# Mutating a nanobody against a DUF2059 domain-containing protein

The starting design is a nanobody (VHH) modelled against a largely helical surface of its target, a DUF2059 domain-containing protein from Bacteria candidate phyla.

Target sequence, possibly a single domain of the protein: MDIDYSKIEAELVEELALAGLPQPKREELLGKMLEALLKRIFMDTMERLGEKGMTEYESLIETEPSEAAVGKFLEEHIPNYGAFVQDIVDQFKKDIKAVAA

Starting nanobody: EVQLVESGGGLVQAGGSLRLSCAASGFTSSNDLFTWYRQAPGKEREWVAAIVSAAFIDYADSVKGRFTISRDNSKNTVYLQMNSLKPEDTAVYYCNVDLDFLSPDSEEYWGQGTQVTVSS

Structure prediction before any mutation:
Amino acid sequence: MDIDYSKIEAELVEELALAGLPQPKREELLGKMLEALLKRIFMDTMERLGEKGMTEYESLIETEPSEAAVGKFLEEHIPNYGAFVQDIVDQFKKDIKAVAA
Amino acid sequence: EVQLVESGGGLVQAGGSLRLSCAASGFTSSNDLFTWYRQAPGKEREWVAAIVSAAFIDYADSVKGRFTISRDNSKNTVYLQMNSLKPEDTAVYYCNVDLDFLSPDSEEYWGQGTQVTVSS
Repeated sequence: MDIDYSKIEAELVEELALAGLPQPKREELLGKMLEALLKRIFMDTMERLGEKGMTEYESLIETEPSEAAVGKFLEEHIPNYGAFVQDIVDQFKKDIKAVAA
Repeated sequence: EVQLVESGGGLVQAGGSLRLSCAASGFTSSNDLFTWYRQAPGKEREWVAAIVSAAFIDYADSVKGRFTISRDNSKNTVYLQMNSLKPEDTAVYYCNVDLDFLSPDSEEYWGQGTQVTVSS
């Protein structure tokens, strides 16, 4: 599962008018936003998997699986996982803009 | 006591590879966000890559396709495989953890860093 973080970064810079900030401050904020997004995607994915799905996920992770194997697991449990993640990204951007206003 | 110890840095020629390790101790692992940062001389600290688990990974544009972050939960260790190294990758690399980020008790910790030097 590949999220285009470069596109998300560009959208955040434009939508939040970050280009006017000194480069060190802009990079700091973008890093924190991307960390928060990654946490949000993980939390919402675990919530969608539910208690049983989370248990199966934890068992899978203990086998030290490839990124592809985890992606397959997620797609099997959450059909059209890419669209699910895109909805999270869209909501995250809305939440960030609301706080910045 | 929570500790992060980076290792694996060194001197390498451009085009070469290095693998950094961040060994974490002093806590029970549970929903941790590990992040690699780097700081070159005279520059601000730069975010490089982050991982929660194998499918929950993100990279800075400048390293995407060249660096791979991974995690060994049994050893509580995070790795950064750095391939196709360039002189601009020269920096001290720092490991950071946002420990148990789903808990209200979450805390952030830093390692002391490991030097990576890429010669032309």

Residues are numbered sequentially along each chain, not by an antibody scheme. All structures here are computer models, and each effect on binding is predicted by scoring them rather than measured.

The nanobody's CDR2 loop lies against a mostly nonpolar patch that includes target Leu38, Ile41, Phe42 and Tyr57. CDR1 meets target Glu35 and Lys39, while CDR3 reaches Lys32, Lys39, Phe42 and Met43. The framework also takes part, touching target Ser6, Pro24, Leu34, Glu35 and Glu64. Each variant is made from, and compared with, the baseline, meaning the best design so far.

## D58V

What happens when Asp58 in the binder's CDR2 becomes valine?

Prediction: The variant scores above the starting design and becomes the baseline. Both side chains touch target Tyr5, and a contact between binder Asp61 and target Ser6 is lost. Since position 58 keeps the same partner, the gain probably comes from chemistry: a nonpolar valine can lie against an aromatic ring without the cost of stripping water from a carboxylate.

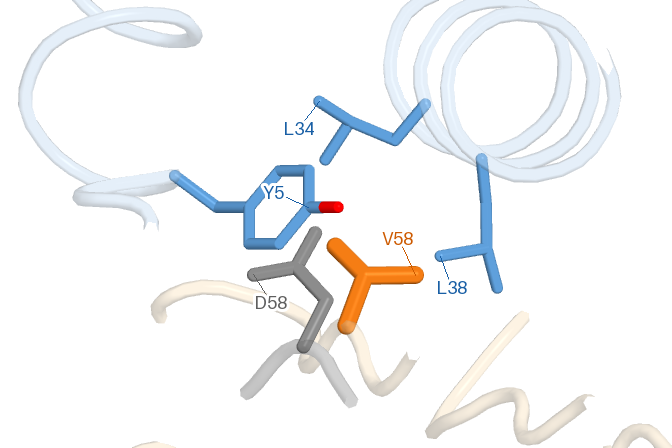
D58V beside target Tyr5, Leu34 and Leu38, with the old side chain in gray, the new one in orange and target residues in blue. In every panel, a dashed line is a polar contact in that particular model; the text follows the consensus of the predictions, so the two can differ.

## S53L

How does the design fare with leucine in place of Ser53 in CDR2?

Prediction: The modelled interface deteriorates, so Ser53 stays. Serine forms a hydrogen bond with target Tyr57. Leucine gives this up for nonpolar contact with Tyr57 and target Phe42, which apparently does not repay the lost bond or the added bulk.

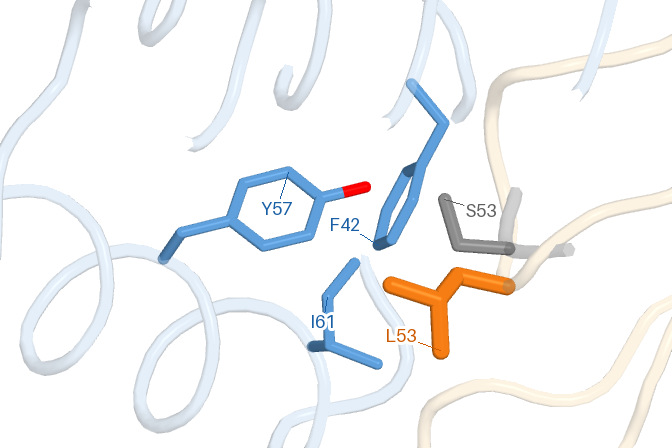
S53L with target Phe42, Tyr57 and Ile61.

## D98E

What follows from lengthening Asp98 in CDR3 to glutamate?

Prediction: Predicted affinity increases, and Glu98 joins Val58 in the baseline. Both acids form a salt bridge with target Lys39, although glutamate no longer rests against the lysine as aspartate does. Its extra methylene may let the charges meet in a more comfortable geometry, but the contacts alone do not establish this.

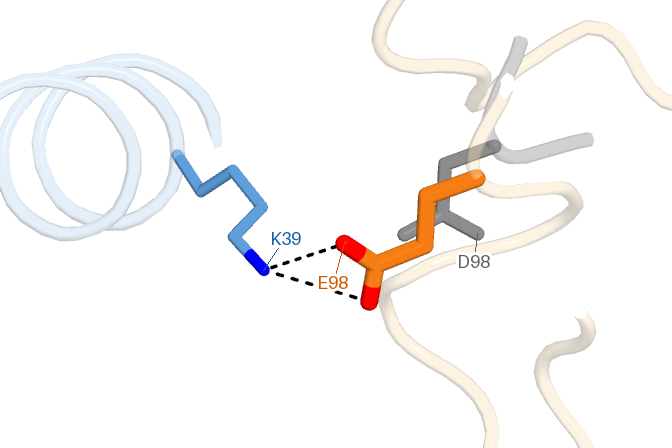
D98E with target Lys39.

## S106N

Does exchanging Ser106 in CDR3 for asparagine help, hurt or neither?

Prediction: The variant scores about level with the baseline and is not kept. Neither residue holds a lasting contact with the target, so swapping one small polar side chain for another presumably leaves the interface much as it is.

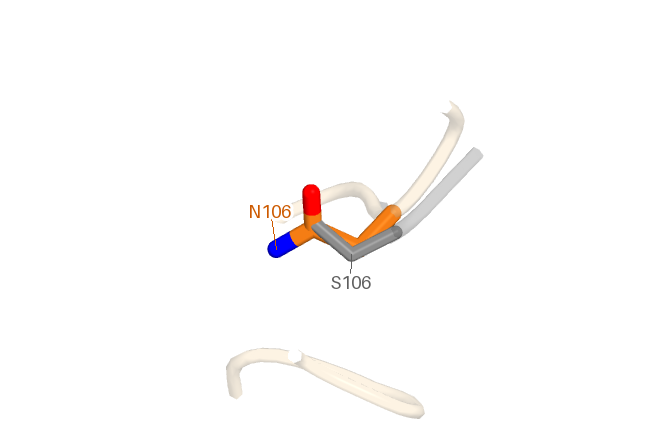
S106N, with no target residue near enough to show.

## V58D

With Glu98 in place, what happens if Val58 in CDR2 returns to aspartate?

Prediction: The reversion is inferior by the score, and Val58 remains. In this baseline valine touches target Tyr5 and Leu34, whereas aspartate reaches only Tyr5. Binder Val52 also loses target Leu38, and binder Lys64 loses its hydrogen bond to target Ser6. Both directions of the swap suggest that this spot prefers a nonpolar side chain to a charge.

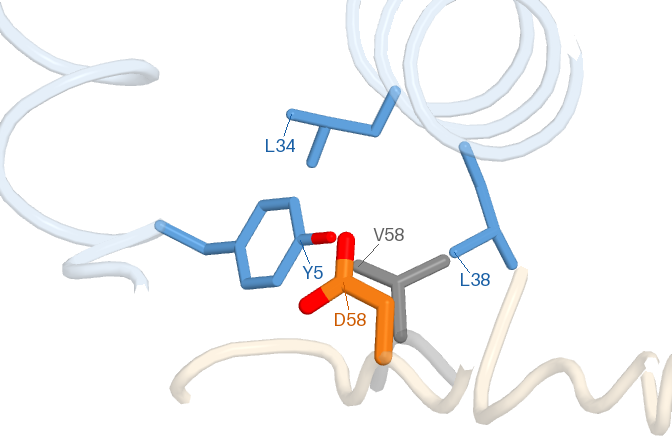
V58D with target Tyr5, Leu34 and Leu38.

## F56M

How does methionine compare with Phe56 in CDR2?

Prediction: It scores far below the baseline, which keeps Phe56. The phenyl ring nestles among target Leu38, Ile41, Phe42, Thr45 and Tyr57, and methionine loses Leu38 and Tyr57. Farther away, binder Glu44 parts from target Pro24, and the hydrogen bond from binder Asp61 to target Ser6 disappears. A slim, flexible chain probably cannot fill this pocket as a broad, rigid ring does.

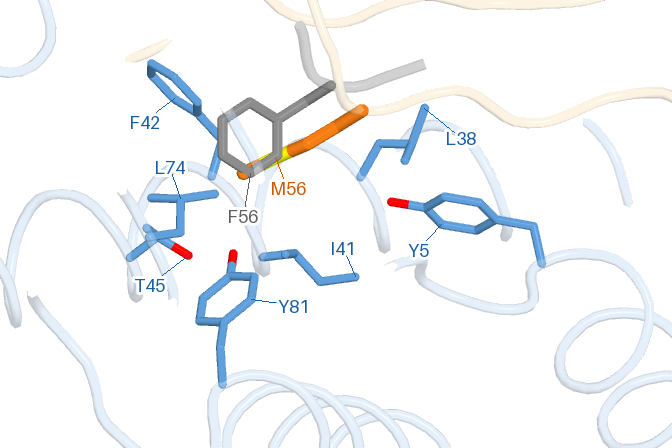
F56M among target residues including Leu38, Ile41, Phe42 and Thr45.

## F101W

What is the effect of enlarging Phe101 in CDR3 to tryptophan?

Prediction: Computed affinity is essentially unchanged, so Phe101 stays. Tryptophan preserves the contacts with target Lys39 and Phe42 and adds Met43. There seems to be room for the larger ring but little reward, perhaps because binder Leu102 already covers part of that methionine.

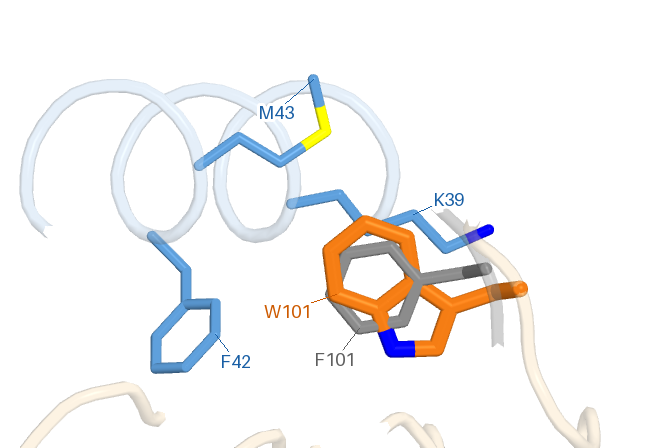
F101W with target Lys39, Phe42 and Met43.

## N31W

What does tryptophan do in place of Asn31 in CDR1?

Prediction: The score hardly moves, and the baseline retains Asn31. Asparagine touches target Phe42. Tryptophan also reaches target Met46, Met54 and Glu58, forming a hydrogen bond with the glutamate, while binder Lys64 loses its hydrogen bond to target Ser6. Gains and losses may cancel, though the contacts do not fully explain why the wider footprint earns nothing.

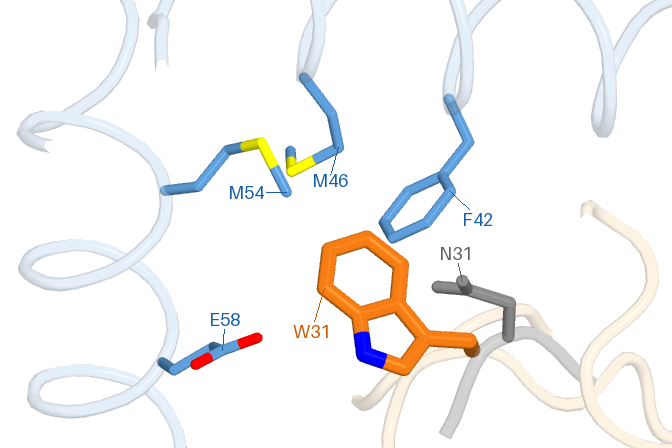
N31W with target Phe42, Met46, Met54 and Glu58.

## F56I

How does the design respond when Phe56 in CDR2 becomes isoleucine?

Prediction: The modelled interface deteriorates sharply, and the mutation is dropped. Isoleucine holds on to target Ile41 and Phe42 but misses Leu38, Thr45 and Tyr57. The binder also loses the hydrogen bonds from Ser53 to target Tyr57 and from Asp61 to target Ser6, along with Val58's contact with target Leu34. The short, branched chain seems to underfill the pocket and unsettle its neighbours.

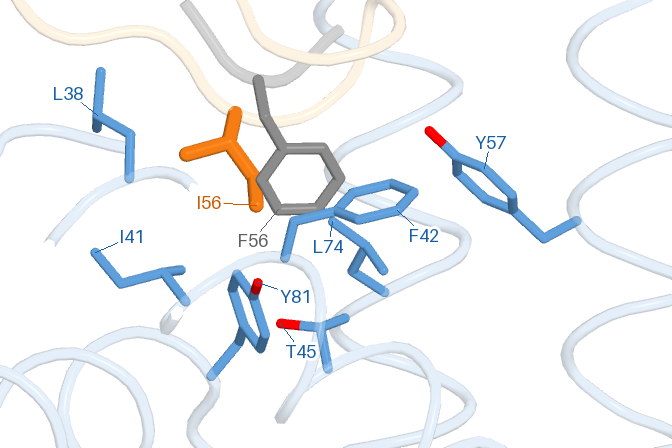
F56I among target residues including Leu38, Ile41, Phe42, Thr45 and Tyr57.

## T35Y

What comes of replacing Thr35 in the binder's CDR1 with tyrosine?

Prediction: Predicted affinity decreases, so Thr35 is retained. Either residue forms a hydrogen bond with target Glu35, and tyrosine also leans against it. Binder Leu102 gains target Phe42, but binder Leu33, Glu44 and Val52 lose target Glu35, Pro24 and Leu38, respectively. The bulky ring may shift the way the nanobody sits.

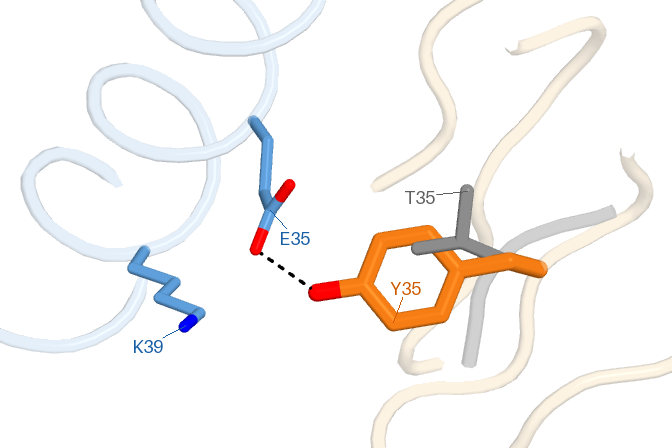
T35Y with target Glu35 and Lys39.

## F56L

Leucine branches farther from the backbone than isoleucine. How does it fare in place of Phe56 in CDR2?

Prediction: This variant is far inferior by the score, leaving the baseline as it is. Leucine touches only target Ile41 and Phe42, giving up Leu38, Thr45 and Tyr57. No contact is lost elsewhere, which points to the pocket itself: being hydrophobic appears insufficient without the ring's size and shape.

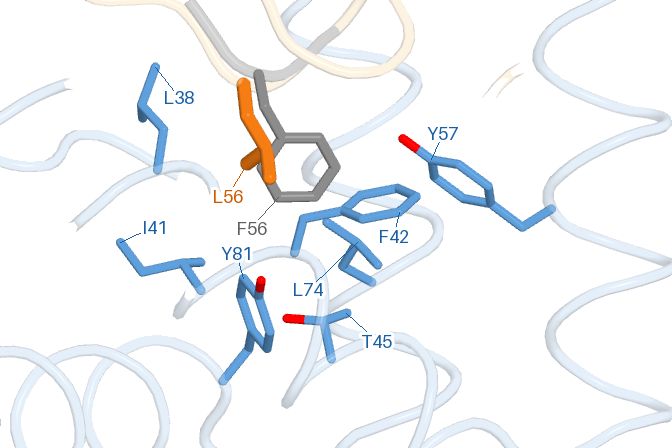
F56L among target residues including Leu38, Ile41, Phe42, Thr45 and Tyr57.

## L33I

What happens when Leu33 in CDR1 becomes its isomer, isoleucine?

Prediction: The modelled interface improves, and Ile33 is carried forward with Val58 and Glu98. Both isomers lie against target Glu35 and Lys39, and binder Tyr37 loses its hydrogen bond to Glu35, so the contacts do not explain the gain. Branching nearer the backbone may fit better against the nonpolar stems of these charged target residues.

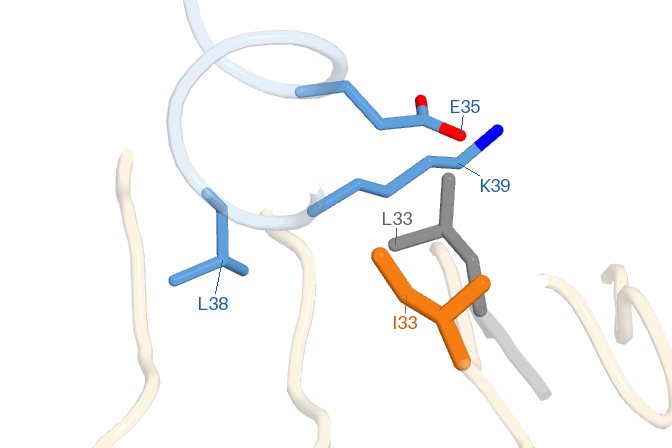
L33I with target Glu35, Leu38 and Lys39.

## V52A

What is the result of changing Val52 in CDR2 to alanine?

Prediction: Expected affinity decreases steeply, and Val52 stays. Valine sits against target Leu38 and Phe42, whereas alanine only grazes Leu38. Binder Trp47 also loses its hydrogen bond to target Glu35. Removing valine's methyl groups probably leaves a gap in the nonpolar centre of the interface.

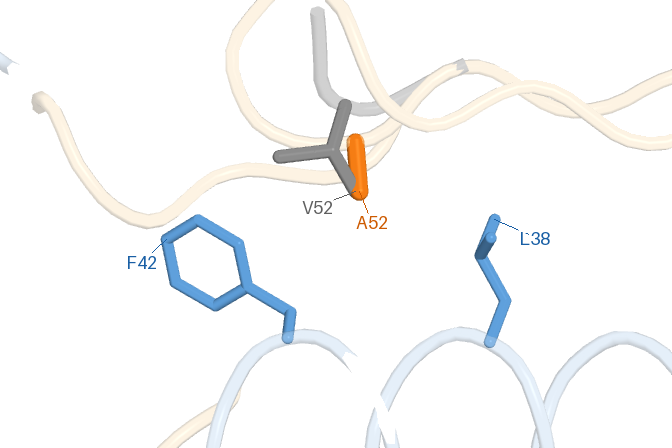
V52A with target Leu38 and Phe42.

## F56N

How does polar asparagine perform in place of Phe56 in CDR2?

Prediction: The variant scores far below the baseline and is set aside. Here phenylalanine contacts target Leu38, Ile41, Phe42, Thr45, Tyr57 and Leu74, of which asparagine keeps only Leu38. Binder Thr35 gains a hydrogen bond to target Glu35 as binder Trp47 loses its own, and binder Val58 parts from target Leu38. The amide is likely too small, and poorly matched to nonpolar surroundings.

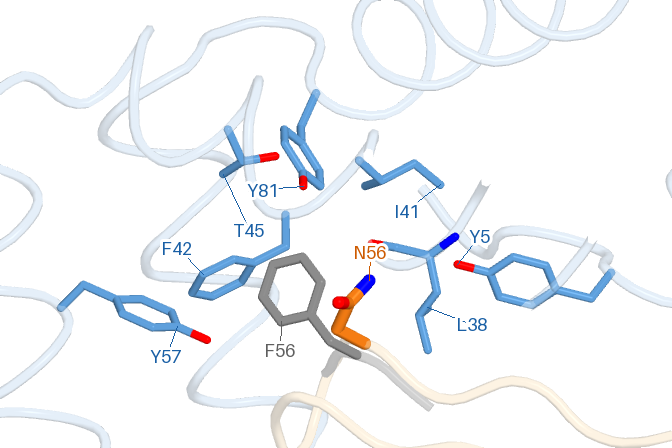
F56N among target residues including Leu38, Ile41, Phe42, Thr45 and Tyr57.

## I33Y

What if Ile33 in CDR1 becomes tyrosine?

Prediction: By the score, tyrosine is greatly inferior, so Ile33 remains. The ring keeps target Glu35 and Lys39 and adds Leu38. However, binder Val52 loses that same leucine, and binder Trp47 loses its hydrogen bond to target Glu35. Tyrosine appears to gain its new contact by crowding out existing ones.

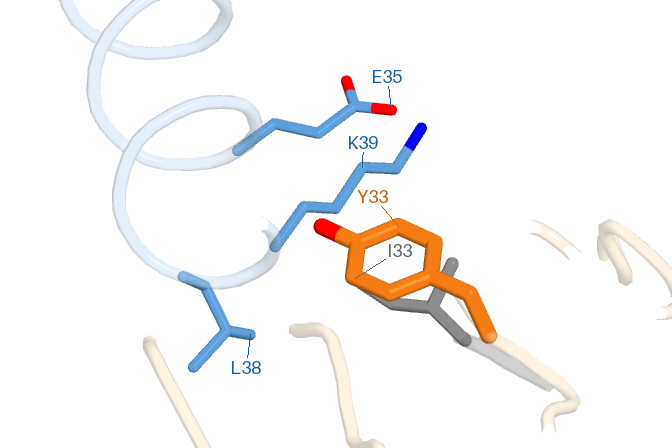
I33Y with target Glu35, Leu38 and Lys39.

## F56Y

What does adding a hydroxyl do, turning Phe56 in CDR2 into tyrosine?

Prediction: Modelled affinity decreases, and Phe56 is kept. Tyrosine still touches target Leu38, Ile41, Phe42 and Tyr57, and it adds contact with target Met1 and a hydrogen bond to target Tyr81. It loses target Thr45 and Leu74, while binder Val58 loses Leu38. The setback is smaller than with the nonaromatic replacements, suggesting that the ring preserves much of the fit while the hydroxyl shifts its seating.

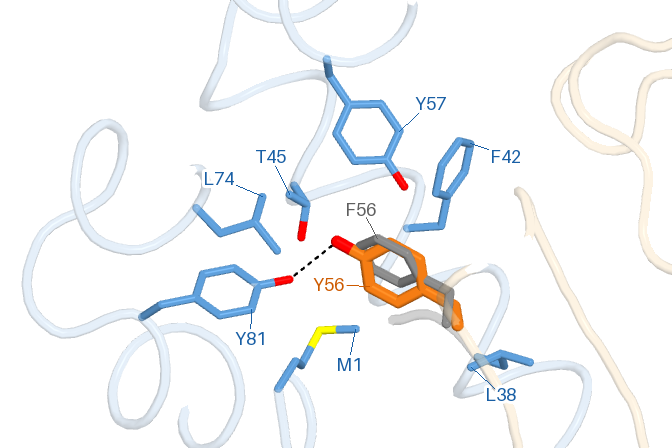
F56Y among target residues including Met1, Thr45, Leu74 and Tyr81.

## The resulting design

The best design carries L33I, D58V and D98E. It scores far above the starting nanobody, and its interface is predicted with confidence.

Final nanobody: EVQLVESGGGLVQAGGSLRLSCAASGFTSSNDIFTWYRQAPGKEREWVAAIVSAAFIVYADSVKGRFTISRDNSKNTVYLQMNSLKPEDTAVYYCNVELDFLSPDSEEYWGQGTQVTVSS

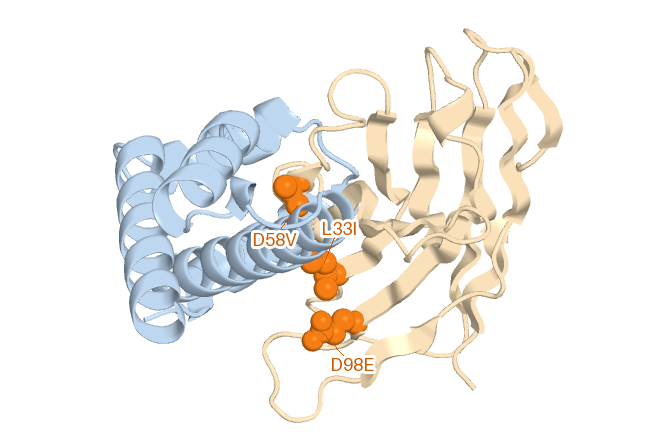
The whole final complex, with the target in pale blue, the binder in pale orange and the side chains that differ from the start as orange spheres.

## What this target wants from a binder

The predictions favor a closely fitted nonpolar centre around target Leu38, Ile41 and Phe42, supplied mainly by CDR2. Binder position 56 does best with phenylalanine: tyrosine is worse, and the smaller, nonaromatic replacements are far worse. Position 52 needs valine's bulk rather than alanine's, and position 58 prefers valine to aspartate beside target Tyr5 and Leu34.

Around that centre, the models favor a compact, branched isoleucine at binder position 33, a serine at 53 that forms a hydrogen bond with target Tyr57, and a glutamate at 98 that pairs with target Lys39.

The changes to avoid are shrinking the central side chains and adding bulk beside them, such as tyrosine at binder position 33 or 35, or leucine at 53. Tryptophan at 31 or 101 is tolerated, but its extra contacts bring no clear benefit. Against this target, the predicted gains come from modest changes in the shape or polarity of residues already at the interface.